Side-chain swaps in a minibinder against a flavodoxin-like protein

The target is a flavodoxin-like domain-containing protein from Carnobacteriaceae: MKTLIAYASKHGCTEKCAKLLEEHLDGETERVNLRDQTEVDFSKYDTVVLGSPVYVGKILKEVDTFAKTNLNELEQKTIGLFICGMQEEHTLRNELEVNYTTELQDKAVIRECFGGAFDFSDMNFVEKMITKKVAKIDKDVSAIREDVIHSFAKTLNQQH

The starting binder has 63 residues: MEEEIDELLSEFSPDKAEALRALVKLYEKRFGLDEEGTIDIARRIVKRMKESDNPFAAFDIFI

In silico complex, binder last:
């Protein structure tokens, strides 16, 4: 099995989740951050995983554009889809269903919410003040669902 | 734009409204939003905060 994990992340949770997923996948795996690289040689892979954080209900533009532009190639692959976020389970499930095209939702062998992490300690002063006043959050929080990531990888490994 | 955002934020305490305005500016800068996009983000944030007690409702930008 040769897997591409195509994700978008500036920093933090989605990249961490992609690294954890890679650790559980069989065969060769390559991670591509779509903020850095938009061109992919699909002939190298039989499996493609798309991943993104969800910001106010939407996946990142780089992932959305990649999925739409390359739909014909992606439909020929084994597909997995994930999002990262800290919203309630029902909200994350709804966001997962509306953000990847209907074609990819139908094609995907697995679709999941990996949870998220809130990195308070890496914020600048202004960001910390905003966070404290709006949400009264003053600590790092990790809600990454490693059990879900492991089961996602297991499902993909079983496809080959 | 600022008048529309002030109206959206008028339902919150002054301290929270100030913080939410700063948060909207972070979204605007992070995503390069124009005026319409910035107002839309503000509406979505306010809607989420009214519909949920989740402390992370407005803070997807930091995840």
């Amino acid at each position: 099995m040769k897997t591409l994990i195509a994700y978008a992340s500036k920093h933090g949770c989605t990249e961490k989740c992609a690294k954890l997923l890679e650790e559980h996948l069989d065969g060769e795996t390559e991670r591509v951050n779509l903020r850095d690289q938009t061109e992919v040689d699909f002939s190298k892979y039989d499996t493609v995983v798309l991943g993104s954080p969800v910001y106010v209900g939407k996946i990142l533009k780089e992932v959305d554009t990649f999925a739409k532009t390359n739909l014909n190639e992606l439909e020929q692959k084994t597909i997995g889809l994930f999002i990262c976020g800290m919203q309630e389970e029902h909200t994350l499930r709804n966001e997962l269903e509306v953000n990847y095209t209907t074609e990819l939702q139908d094609k995907a062998v697995i679709r999941e919410c990996f949870g998220g992490a809130f990195d308070f300690s890496d914020m600048n002063f202004v960001e910390k003040m905003i966070t404290k006043k709006v949400a009264k959050i003053d600590k790092d929080v990790s809600a990454i669902r490693e059990d879900v990531i492991h089961s996602f990888a297991k499902t993909l490994n079983q496809q080959h | 734009m600022e008048e529309e955002i002030d109206e959206l934020l008028s339902e919150f305490s002054p301290d929270k409204a100030e913080a939410l305005r700063a948060l909207v500016k972070l979204y605007e800068k992070r995503f390069g939003l124009d005026e319409e996009g910035t107002i839309d983000i503000a509406r979505r944030i306010v809607k989420r905060m009214k519909e949920s007690d989740n402390p992370f409702a407005a803070f997807d930008i930091f995840i």

The site combines a helical stretch of the target, around Ile130, Lys133 and Val134, with loops bearing Tyr55, Val56, Met86, Gln87 and Phe118. The binder meets it with its second and third helices and its C-terminal loop. All structures and binding effects described here are computed predictions, not experimental measurements.

The first variant, F62R, replaces a binder loop phenylalanine resting on the target's Phe118, Met123 and Glu127. Its predicted binding is on a par with the starting design, which remains the running best. Arginine loses the Phe118 contact but forms a salt bridge with Glu127, and the two effects may cancel.

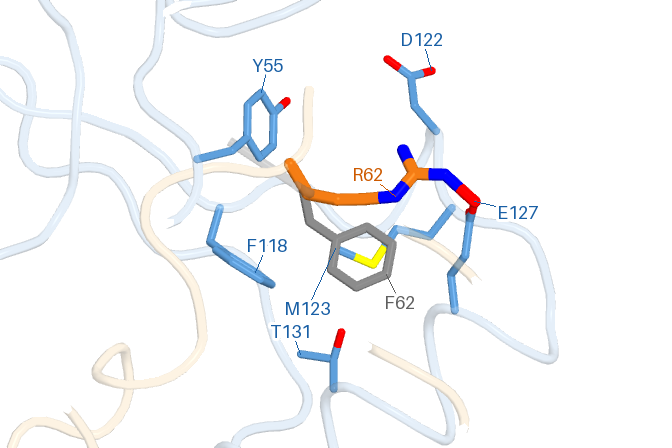
F62R near target Phe118, Met123 and Glu127, with the old side chain gray, the new one orange and target residues blue. The close-ups each come from a single predicted structure, whose polar contacts are dashed; some don't hold up in repeat predictions, and the text doesn't count them.

A57G alters a binder loop alanine that only grazes target Gln87. Once it is made, the binder is expected to grip about as tightly as the running best. Glycine grazes Gln87 too, so the methyl group probably contributes little. The swap is not kept.

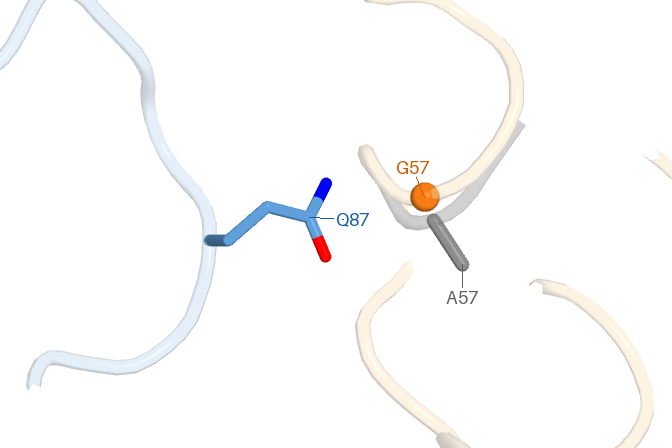
A57G beside target Gln87.

F59K replaces the binder loop phenylalanine lying against target Phe118, Ile130, Thr131, Val134 and Ala135. The swap seems to hurt predicted binding and is dropped. No reliable pose emerges, plausibly because this largely nonpolar pocket offers a charged amine no partner.

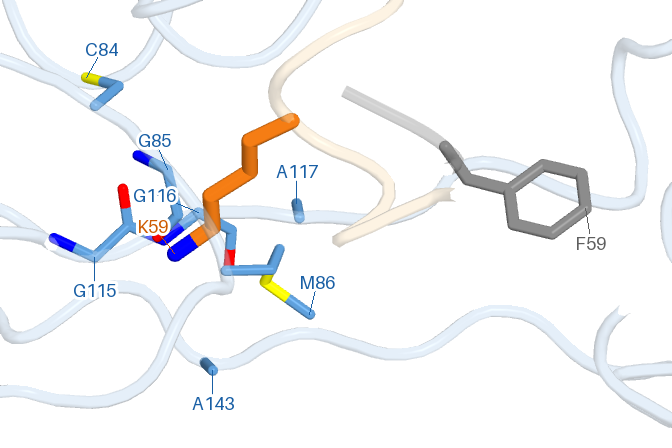
F59K laid onto the earlier design's pose, with target Cys84 to Met86 and Gly115 to Ala117.

A19F+R48H changes binder Ala19, which sits on the second helix against target Lys133, and Arg48, which reaches from the third to target Val56 and pairs with Glu95. Relative to the running best, the modelled interaction is weaker, and the pair is discarded. The binder cannot be placed with confidence. Crowding by phenylalanine or loss of the salt bridge could each be responsible.

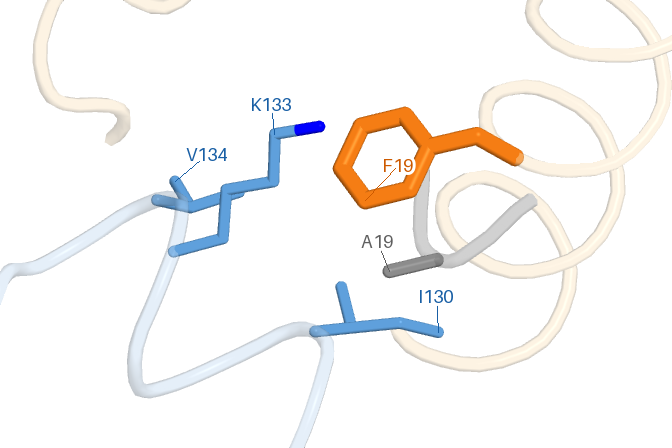
A19F near target Ile130, Lys133 and Val134.

E18Q neutralizes a glutamate on the binder's second helix that brushes target Lys133. The computed result is parity with the running best, which stands. Glutamine makes no lasting target contact, suggesting that the charge matters little in this design.

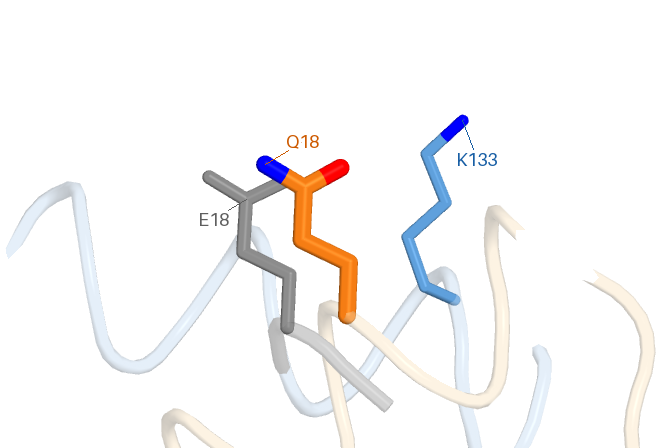
E18Q beside target Lys133.

A22L+R30E alters two residues of the binder's second helix: Ala22 touches target Ile130, while Arg30 has no settled partner. With both swaps made, the binder is predicted to grip more tightly, and this becomes the running best. Leu22 offers Ile130 a larger nonpolar surface, and Glu30 forms salt bridges with target Lys10 and Arg35. Binder Phe59 also shifts from Ile130 to Ile137. Either swap could explain the gain, since neither is tested alone.

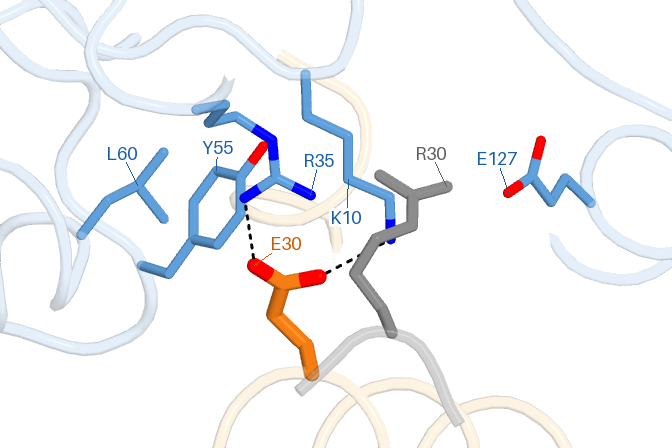
R30E near target Lys10, Arg35 and Tyr55.

A19V enlarges the binder alanine facing target Lys133. The swap appears to harm predicted binding and is set aside. The pose becomes uncertain; a branched side chain may be too bulky where the two helices approach each other.

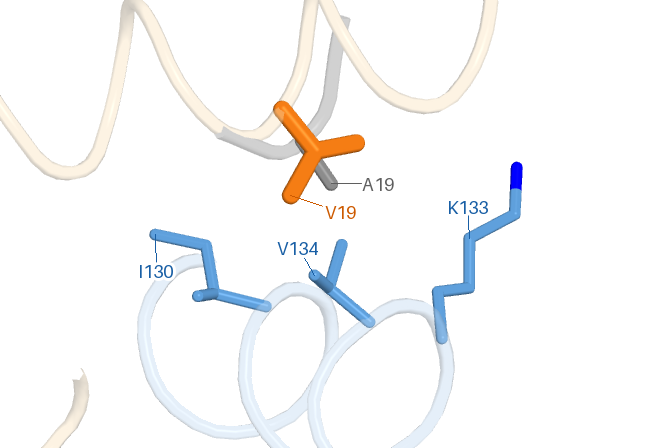
A19V near target Ile130, Lys133 and Val134.

A19R+N54S changes the same alanine along with binder loop residue Asn54, which hydrogen-bonds to the backbone of target Met86. The computed interaction is weaker than in the running best, so neither swap is retained. There is no dependable pose to inspect. Arginine would bring bulk and like charge toward Lys133, and serine may not reach Met86, but their effects cannot be separated.

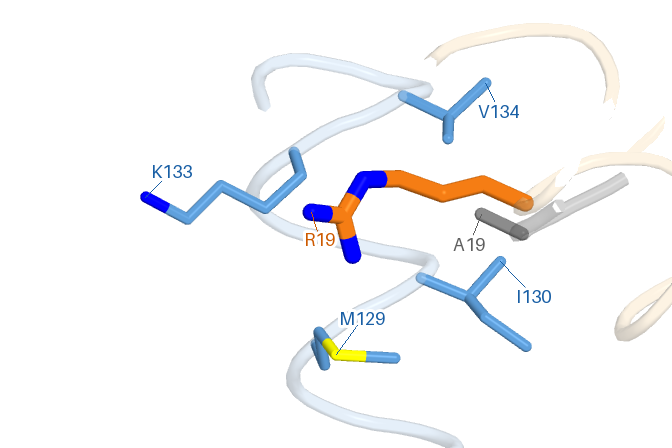
A19R near target Met129, Ile130, Lys133 and Val134.

F59R returns to the binder phenylalanine now nestled among target Phe118, Thr131, Val134, Ala135 and Ile137. The predicted result is a large loss relative to the running best, and the swap is dropped. As with lysine, no trustworthy pose appears, supporting the inference that this pocket disfavors a positive charge in place of the ring.

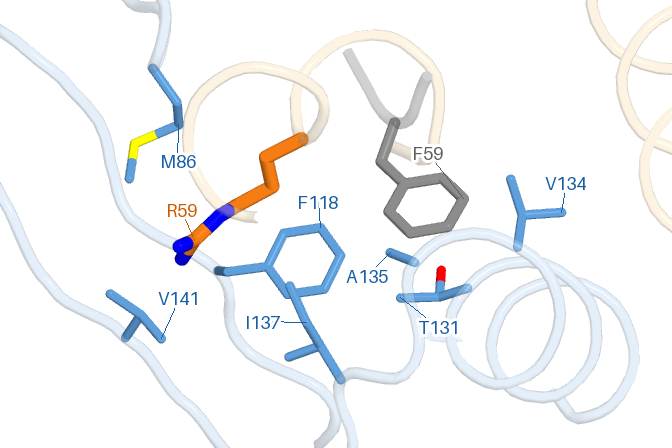
F59R among target Phe118, Val134, Ala135 and Ile137.

Y27F+I61V trims binder Tyr27, which leans on target Val56, and Ile61, which touches target Tyr55 and makes backbone hydrogen bonds to it and to His11. The binder is then expected to grip more loosely than the running best, and the pair is not kept. Phe27 contacts both Tyr55 and Val56, and Val61 preserves its predecessor's interactions. Elsewhere, binder Arg48 leaves Gln87 and Phe59 trades Ile137 for Ile130, but the contacts do not clearly explain the loss.

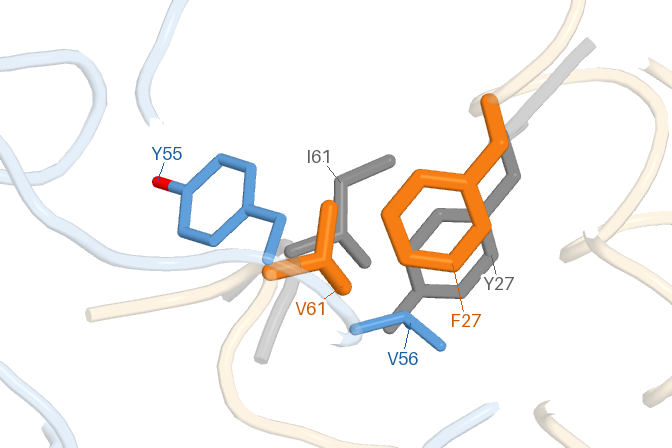
I61V and Y27F beside target Tyr55 and Val56.

A19G removes the binder methyl group that presses on target Lys133. It seems to help predicted binding and joins the running best. Glycine only skims target Ile130, Lys133 and Val134, while binder Asp15 and Glu18 both gain salt bridges to Lys133. The extra room probably lets these pairs form, which fits the losses in every variant with a larger residue at position 19.

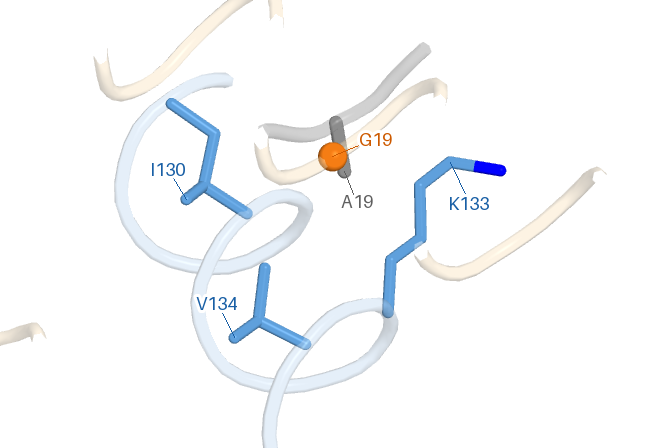
A19G near target Ile130, Lys133 and Val134.

L23S replaces a leucine of the binder's second helix that lies on target Ile130. The modelled interaction becomes far weaker than in the running best, and leucine stays. Serine hardly reaches Ile130, and the binder's loop loses contacts with target Val54 and Gln87. A small polar side chain likely leaves a gap in the hydrophobic packing.

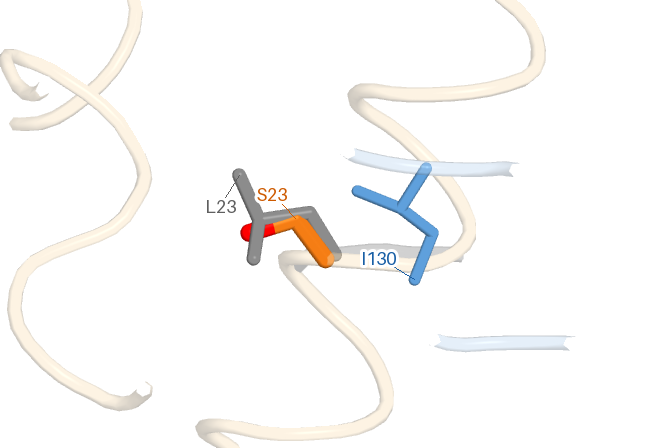
L23S beside target Ile130.

F31M exchanges a ring on the binder's second helix that rests against target Tyr55. The computed result is a gain over the running best, and the swap is carried forward. Methionine still meets Tyr55, while binder Phe62 loses target Thr131 and binder Ile63 loses its backbone hydrogen bond to Tyr55. A flexible side chain may fit better, though the contacts do not account for the improvement.

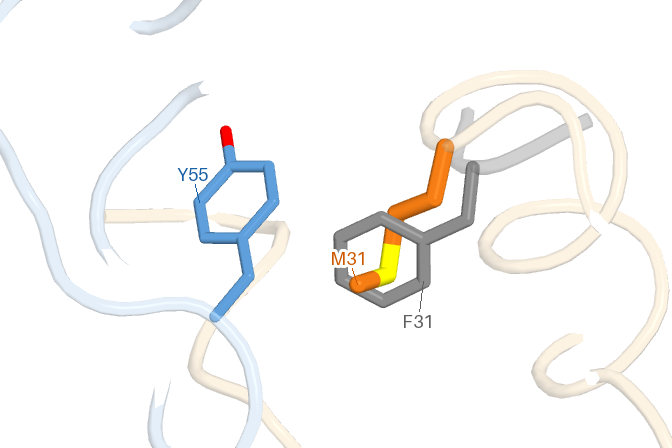
F31M beside target Tyr55.

I45E changes an isoleucine on the binder's third helix that has only marginal contact with target Val56. The binder is then predicted to grip far more loosely than the running best, so the swap is discarded. Glutamate is equally peripheral, yet binder Met31, Pro55 and Phe56 lose contacts with target Tyr55, Ile137 and Gln87, respectively. Ile45 may support the binder's own core, where a charge would disturb the fold.

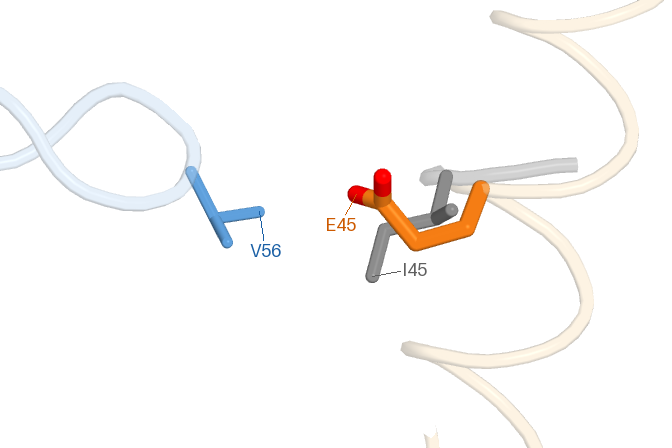
I45E near target Val56.

K16E reverses the charge of a lysine on the binder's second helix that lies across target Val134. It appears to hurt predicted binding severely and is not adopted. Despite the nearby target Lys133 and Lys136, glutamate forms no salt bridge and makes only glancing contact with them and Val134. Lysine's longer hydrocarbon stem probably supplies packing that glutamate cannot.

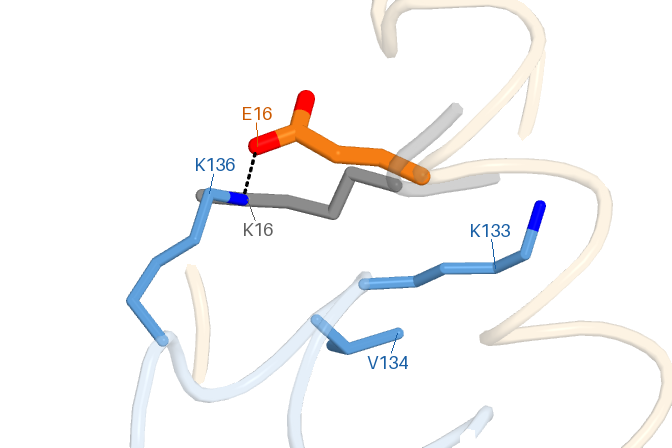
K16E near target Lys133, Val134 and Lys136.

N54T replaces the binder asparagine hydrogen-bonded to the backbone of target Met86. Relative to the running best, the computed interaction is weaker, and asparagine is retained. Threonine merely brushes target Met86, Gln87 and Glu88, and the hydrogen bond disappears. It is probably too short to make that bond, as serine may also be.

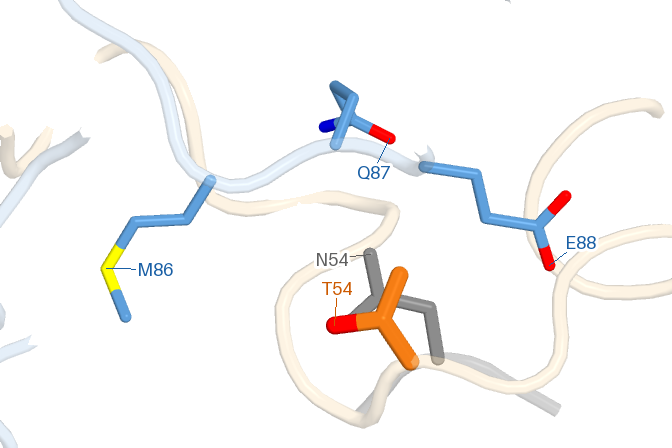
N54T near target Met86, Gln87 and Glu88.

The best design overall carries A19G+A22L+R30E+F31M. It has a confidently modelled interface and is predicted to bind far better than the starting design: MEEEIDELLSEFSPDKAEGLRLLVKLYEKEMGLDEEGTIDIARRIVKRMKESDNPFAAFDIFI

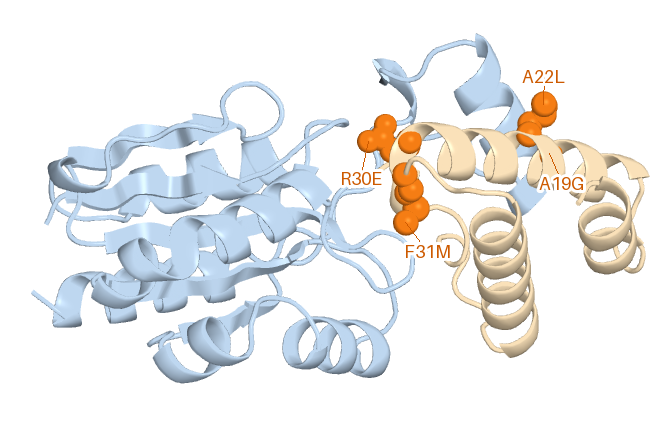
The final complex, with the target pale blue, the binder pale orange and side chains that differ from the start as orange spheres.

The predictions favor a binder that covers the target's nonpolar patches: phenylalanine at binder position 59 for the pocket by Phe118 and Val134, leucine at 23 against Ile130, and a long lysine at 16 over Val134. They favor glycine at 19, leaving Asp15 and Glu18 room to pair with target Lys133, along with methionine at 31 against Tyr55 and asparagine at 54 for the Met86 backbone. Leucine at 22 and glutamate at 30, the latter facing target Lys10 and Arg35, are favored as a pair. Binder Phe56 and Asp60 also make extensive contacts but are untested, while position 57 tolerates glycine and position 62 arginine. The predictions argue against bulk at 19, positive charge at 59, a small polar residue at 23, glutamate at 16 or 45, shortening Asn54, and trimming Tyr27 and Ile61 together.